Our site includes an unusual landmark, the methionine at the very beginning of the target chain. It leads into a strand and then a helix, with a more distant stretch of the chain close by. The target is L-threonylcarbamoyladenylate synthase from a Nanoarchaeota archaeon, possibly just one domain of it, and our binder is a 64-residue miniprotein.

Here is the target: MTLEITLEVAMTAKKEILEKMKNGDVFIHPTDTVYGIGCDATNPSSVQRIKDIKKSRHPLSVIAPSMQWIRKNLIVNHDEFLNKFPGPYTLIMKKNDPEAMPWISKNDKIGVRMPDHLITDLIKEFGKPFITTSLNISGKPVIKNLKDLTKNMVDCVDVIINAGILKGRPSTVYDLSGPKIVKIR

And here is the starting binder: QRVRITIDATTPAQVKAAIYILRIFQEFPSKSDIIKGVEKLKKVYKNDKGVKKLAEKVLKQLKS

The predicted pose of the binder on its target:
Amino acid sequence: MTLEITLEVAMTAKKEILEKMKNGDVFIHPTDTVYGIGCDATNPSSVQRIKDIKKSRHPLSVIAPSMQWIRKNLIVNHDEFLNKFPGPYTLIMKKNDPEAMPWISKNDKIGVRMPDHLITDLIKEFGKPFITTSLNISGKPVIKNLKDLTKNMVDCVDVIINAGILKGRPSTVYDLSGPKIVKIR
Amino acid sequence: QRVRITIDATTPAQVKAAIYILRIFQEFPSKSDIIKGVEKLKKVYKNDKGVKKLAEKVLKQLKS
């Protein structure tokens, strides 16, 4: 079964939603930009499910549960850029351990988000990094209205958190992994 | 083949009912036990038209 709930229900039923996250469920979830596909980033099997849905080699990002998590797990070369969080930004940073999370990223870099959205509060309570990638099949437009979900996409996920039509643009991406700040898009 | 189950709650009573439905899905692994649980919820809240409508929609989707 694929369960669709409103954002209000998800935020009121946090205990039930957090249990699903801990069980490795794959979510369609809102952000301050577009809908994402996400799961517990520490669950390699669930991350592989997302890779199979996307059919793409594009790097996955994580929603960080806290600034403490970012500073513990990532090299913060440009500390002032963390002030962009929460917000519609993806910050690419080096991992403190380049061999960490190889199921997310095979190189020494990872994309990090903290959306300006209630989903960030939910991931804070989850306490672990949460995969996020745009809601599309590779090469296809991002889905803004969940009525446009195909049956195949619905069959691939466990939970859909419906926040209506999301009219935002994709996040702004900065690569902070080197000595210079590089705006990717 | 998955069934899409939509839980649309807009009133406080419907939100409370939606939490009970989520707990039913969490507790019971079988579709038939989930249907029985939502049927019982519908009977408990028979005098709340909004909760009744929510439960009927969920039951219709489970039985589709």

All the structures and outcomes I describe are computed predictions, and none has been tested by experiment. Every substitution is in the binder, and each variant is built on, and compared with, the best design so far.

## Positions 2 and 18

Once p.Arg2Lys and p.Ala18Ile are introduced, the binder is predicted to bind far more weakly. Its loop residue Arg2 normally forms a salt bridge with target Asp158 and hydrogen bonds to the backbone of target Asp155 and Val157, while its helical Ala18 rests on target Val9. The variant cannot be placed reliably, so we cannot say which change matters.

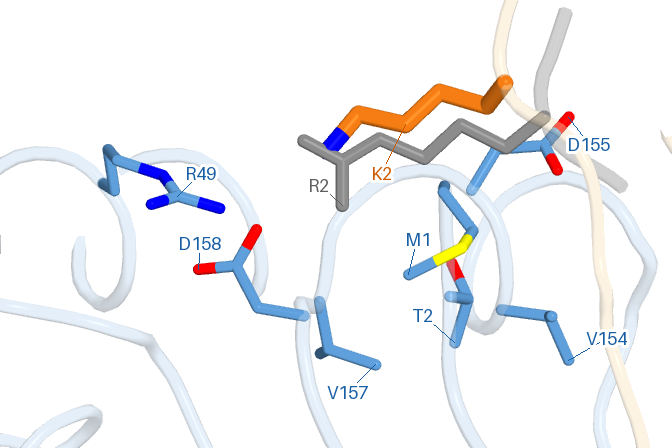
Here is p.Arg2Lys near target Asp155, Val157 and Asp158, with old side chains gray, new ones orange and target residues blue. Dashes in these pictures mark polar contacts in a single prediction; the description keeps to bonds found in a majority of the models.

## Position 19

As far as predicted binding goes, p.Ile19Phe is highly detrimental. On the binder's first helix, isoleucine lies against target Thr12 and Ala13; phenylalanine meets target Glu16 instead. The ring is probably too bulky for the original spot.

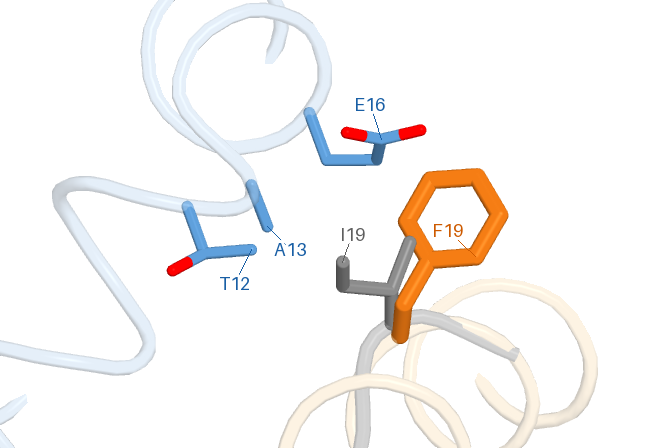
We see p.Ile19Phe with target Thr12, Ala13 and Glu16.

## Position 9

Our calculations indicate that p.Ala9Ser is essentially neutral toward complex formation. This loop alanine only grazes the target, and serine adds a hydrogen bond to target Thr6. Perhaps that bond merely replaces one to water. We keep alanine.

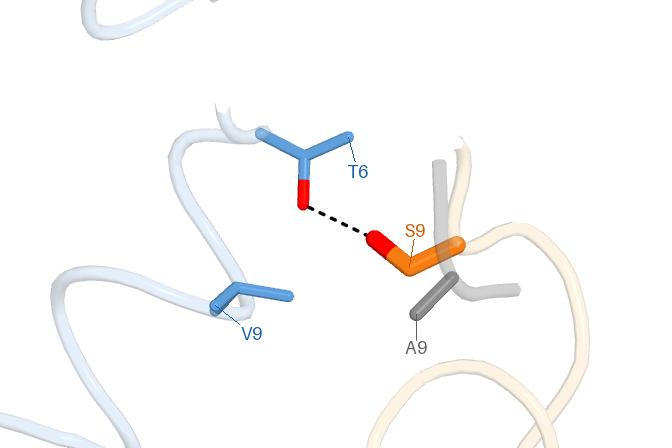
This is p.Ala9Ser beside target Thr6 and Val9.

## Positions 3 and 19

Consider p.Val3Ile with p.Ile19Leu. Predicted affinity is neither appreciably raised nor lowered. Binder position 3 bonds to target Thr2 backbone to backbone, which either residue can do. The new leucine keeps target Ala13 but loses Thr12. Neither substitution is retained here.

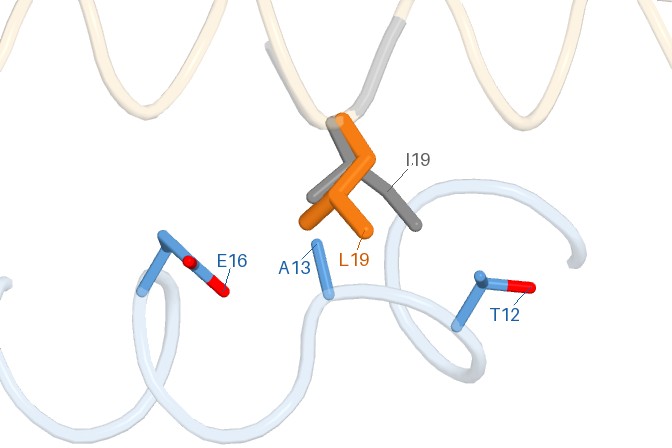
Here p.Ile19Leu appears with target Thr12, Ala13 and Glu16.

## Position 4

The substitution p.Arg4Pro leaves us with a weaker predicted binder. In the binder's strand, proline touches target Thr2, Glu4 and Val154, but gives up arginine's salt bridge to Glu4. Binder Arg2 also loses its contact with target Met1 and a hydrogen bond to Asp155, suggesting that the rigid proline disturbs the neighboring backbone.

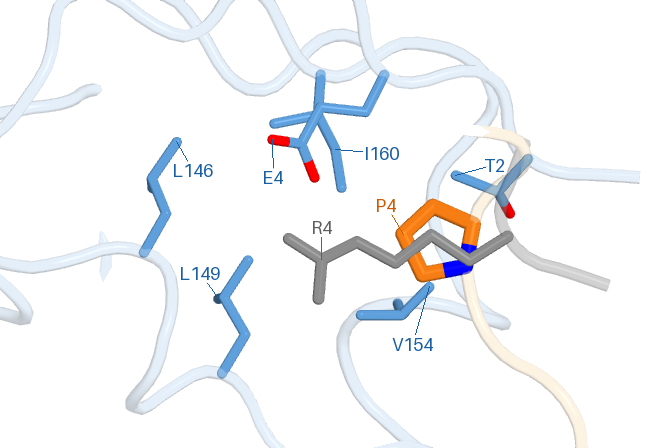
We see p.Arg4Pro near target Thr2, Glu4 and Val154.

## Position 15

The predicted affinity class for p.Val15Leu is improved. Valine on the binder's helix touches target Glu8 and Thr12, and leucine keeps both while also reaching Val9. That extra hydrophobic packing is the likely reason. This becomes the best design so far.

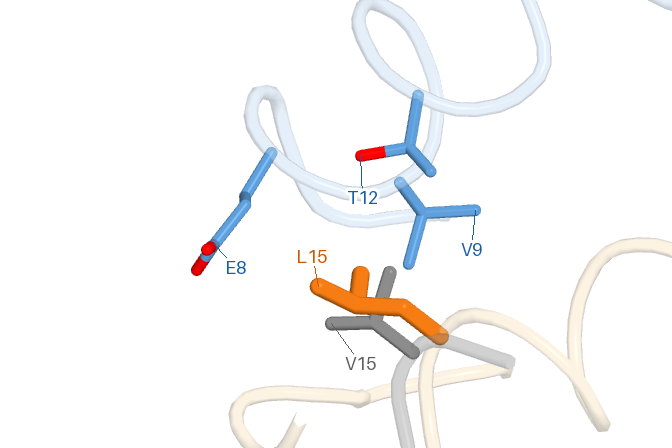
This is p.Val15Leu with target Glu8, Val9 and Thr12.

## Positions 2 and 5

Once p.Arg2His and p.Ile5Arg are introduced, modelled binding becomes far weaker. No dependable complex emerges. Histidine lacks arginine's reach toward target Asp158, and the binder's strand now carries a charge where Ile5 lay against hydrophobic target Leu3. Either could be responsible.

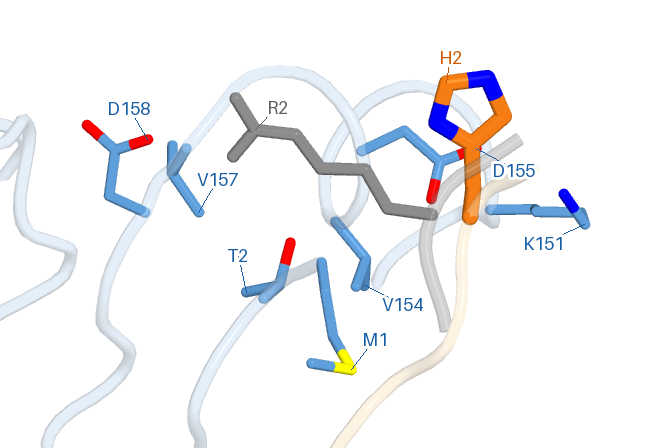
Here is p.Arg2His near target Asp155, Val157 and Asp158.

## Positions 1, 19, 22 and 25

For predicted binding, the combination of p.Gln1Lys, p.Ile19Leu, p.Leu22Phe and p.Phe25Ile is strongly detrimental. Binder Phe22 extends beyond target Glu16 to Leu3, Ile5, Ile17 and Lys20, yet more contact does not rescue the design. Binder Lys1 loses glutamine's hydrogen bond to the positively charged target Lys151, Leu19 lets go of target Thr12, and Ile25 only brushes target Met1 and Leu3. We cannot apportion the loss.

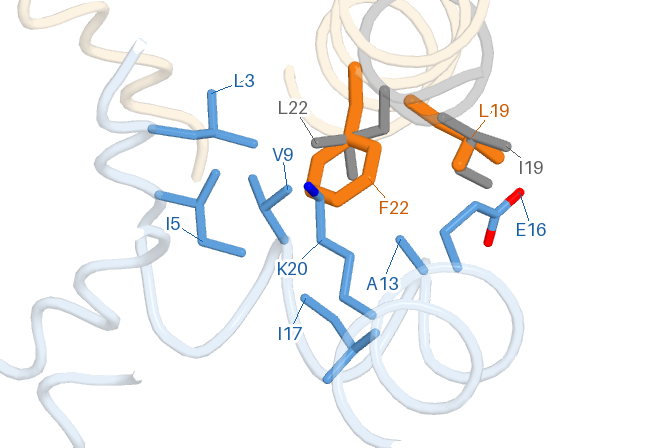
We see p.Leu22Phe and p.Ile19Leu among target Leu3, Ile5, Ala13, Glu16, Ile17 and Lys20.

## Positions 26 and 62

Our calculations indicate that p.Gln26Glu with p.Leu62Ala disfavors complex formation. Binder Gln26, on the first helix, scarcely touches target Glu16 and Glu19; glutamate puts a negative charge against Glu19, where repulsion is plausible. On the binder's third helix, Ala62 also forfeits leucine's light contact with target Met1.

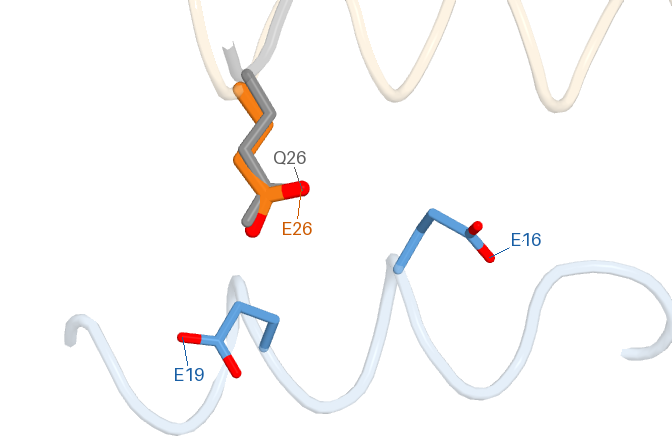
This is p.Gln26Glu beside target Glu16 and Glu19.

## Position 26

Consider p.Gln26Tyr on its own. Relative to the best design so far, predicted affinity is lowered. Tyrosine only skims target Glu19 and Asn23, trading one marginal set of contacts for another, which does little to explain the decline.

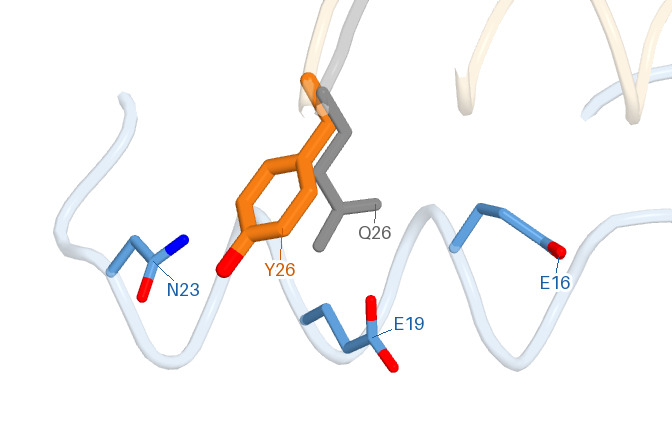
Here p.Gln26Tyr appears with target Glu16, Glu19 and Asn23.

## Positions 1, 2, 8 and 9

Together, p.Gln1Phe, p.Arg2Gly, p.Asp8Glu and p.Ala9Asn leave a much weaker predicted binder. Among these loop residues, Phe1 swaps target Lys151 for Met1, Glu8 has no lasting partner, and Asn9 gains hydrogen bonds to target Thr6 and Glu8. Glycine erases binder Arg2's whole network, my leading suspect, though it is not tested alone.

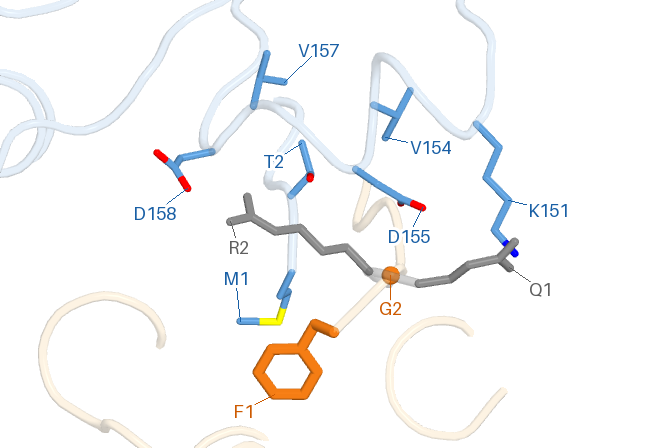
We see p.Arg2Gly and p.Gln1Phe near target Met1, Lys151, Asp155 and Asp158.

## Positions 25 and 26

For p.Phe25Leu with p.Gln26Asn, the predicted affinity class is improved. Binder Leu25 touches target Met1 and Leu3 more lightly than phenylalanine does. Binder Asn26, however, hydrogen bonds to target Glu19, Lys20 and the backbone of Glu16. A short, neutral amide seems suited to this mix of charges, but the credit belongs to the pair. We carry both forward.

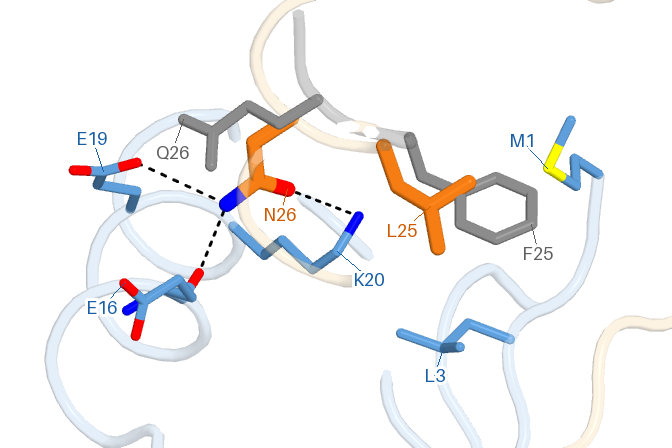
Here are p.Gln26Asn and p.Phe25Leu with target Met1, Leu3, Glu16, Glu19 and Lys20.

## Position 6

Once p.Thr6Ile is introduced, the binder is predicted to be about as tight as before. Both side chains branch near the backbone, as suits a strand, and both lean on target Glu4, so the hydroxyl appears dispensable. Threonine stays.

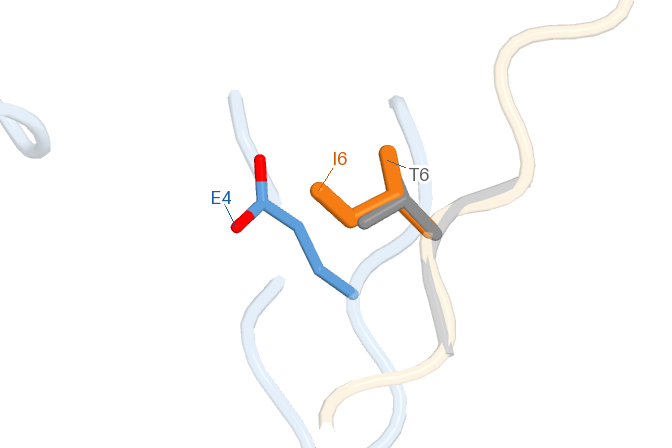
This is p.Thr6Ile beside target Glu4.

## Positions 2, 4, 7 and 9

In terms of computed binding, p.Arg2Asp, p.Arg4Lys, p.Ile7Val and p.Ala9Arg are jointly very detrimental. Binder Asp2 brings a like charge near target Asp155, and the salt bridges to target Asp158 and Glu4 disappear. Binder Val7 keeps only target Val9, losing the backbone bonds to target Glu4 and Thr6, while Arg9 finds no stable partner. The strand pairing appears to be coming apart.

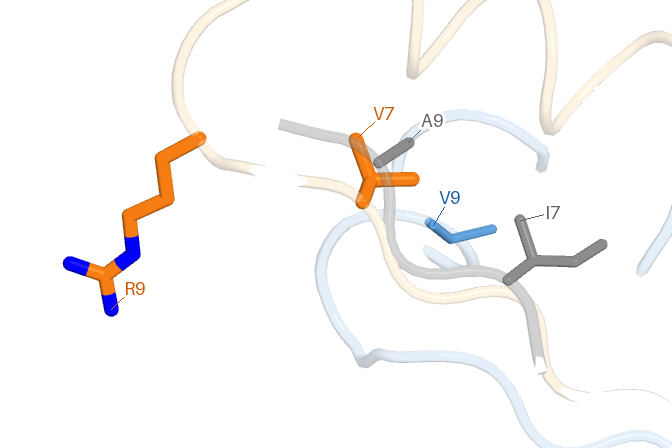
We see p.Ile7Val and p.Ala9Arg near target Val9, with the old binder laid onto the new pose.

## Positions 5 and 6

Our calculations indicate that p.Ile5Asp with p.Thr6Tyr strongly disfavors complex formation. The binder's position becomes uncertain, so there are no new contacts to read. Binder Ile5 normally covers target Met1 and Leu3 and pairs with the backbone of Thr2 and Glu4. Burying aspartate there should be costly, although tyrosine, replacing the threonine against target Glu4, may contribute.

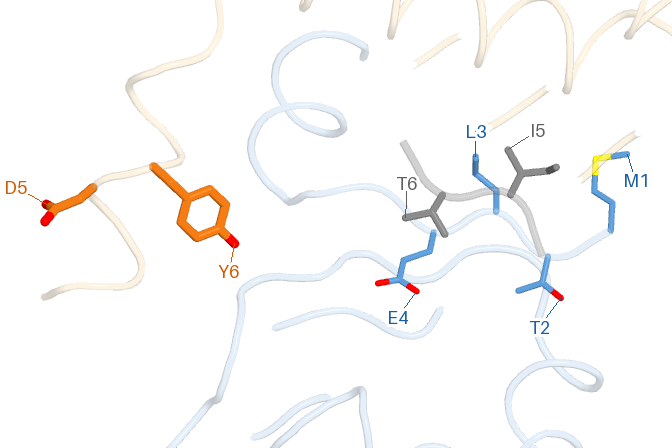
Here are p.Ile5Asp and p.Thr6Tyr along target Met1 through Glu4, with the variant laid onto the earlier design's pose.

## Position 9 again

Consider p.Ala9Phe. Predicted affinity is sharply lowered. Where alanine barely reaches, the ring presses on target Glu8 and Val9. But binder Ile7 loses target Ile5 and Val9, and binder Leu15 loses target Glu8. Since serine is tolerated, I infer that the large ring pushes its neighbors off the surface.

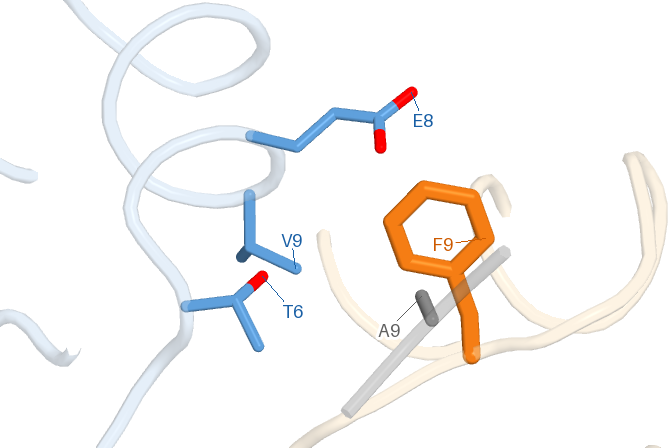
This is p.Ala9Phe with target Thr6, Glu8 and Val9.

## Positions 3, 4, 8 and 19

The set p.Val3Ile, p.Arg4His, p.Asp8Glu and p.Ile19Ala leaves a stronger predicted binder. Binder His4 replaces the salt bridge to target Glu4 with a hydrogen bond, keeps target Val154 and adds Thr2. Binder Ile3 and Glu8 preserve their predecessors' contacts with target Thr2 and Thr6, and Ala19 retains only target Ala13. Nearby, binder Arg2 gains a bond to the backbone of target Met1, while binder Arg23 loses its salt bridge to target Glu16. No substitution can be singled out, and we keep all four.

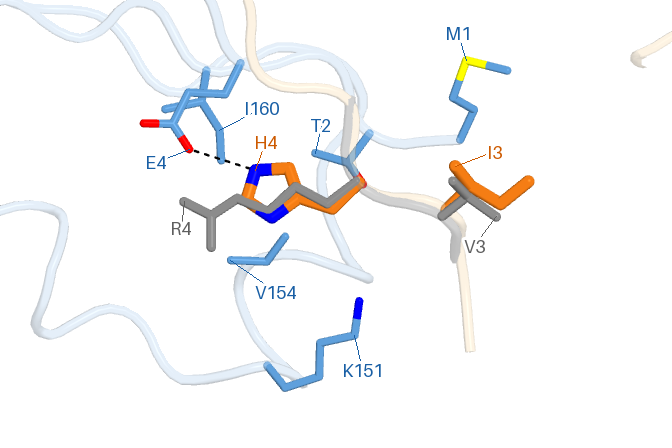
We see p.Arg4His and p.Val3Ile near target Met1, Thr2, Glu4 and Val154.

## What this target wants

That variant is our best overall, with a confidently modelled interface and much stronger predicted binding than the starting design. It carries p.Val3Ile, p.Arg4His, p.Asp8Glu, p.Val15Leu, p.Ile19Ala, p.Phe25Leu and p.Gln26Asn.

Its sequence is: QRIHITIEATTPAQLKAAAYILRILNEFPSKSDIIKGVEKLKKVYKNDKGVKKLAEKVLKQLKS

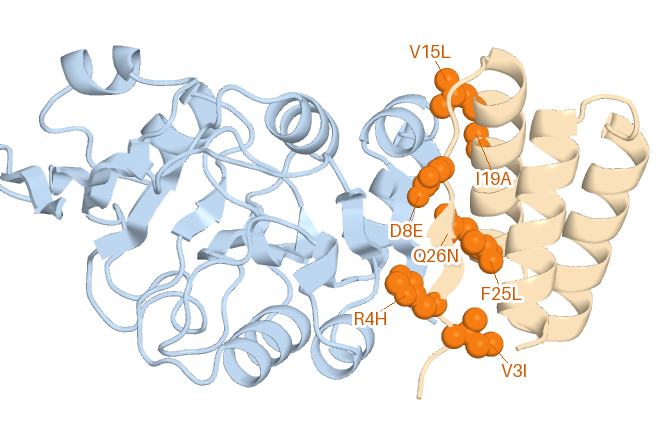
Here is the whole final complex, target pale blue and binder pale orange, with side chains that differ from the start as orange spheres.

The predictions favor a binder strand paired with the target's backbone from Thr2 to Thr6, with hydrophobic Ile5 and Ile7 covering target Leu3. They favor arginine at binder position 2, reaching target Asp158 and the nearby backbone. Every variant replacing it fares far worse, though always alongside other changes. Position 4 accommodates arginine or histidine facing target Glu4.

Along the binder's helix, they favor leucine at 15 against target Val9, a small or aliphatic residue at 19, and leucine at 22. Asparagine at 26, together with leucine at 25, suits the surface around target Glu19 and Lys20.

The predictions argue against proline at binder position 4, phenylalanine at 9 or 19, and tyrosine at 26. Less directly, they warn against a charge at 5 or an acid at 26. Above all, they favor added contacts that leave the strand and its neighbors in place.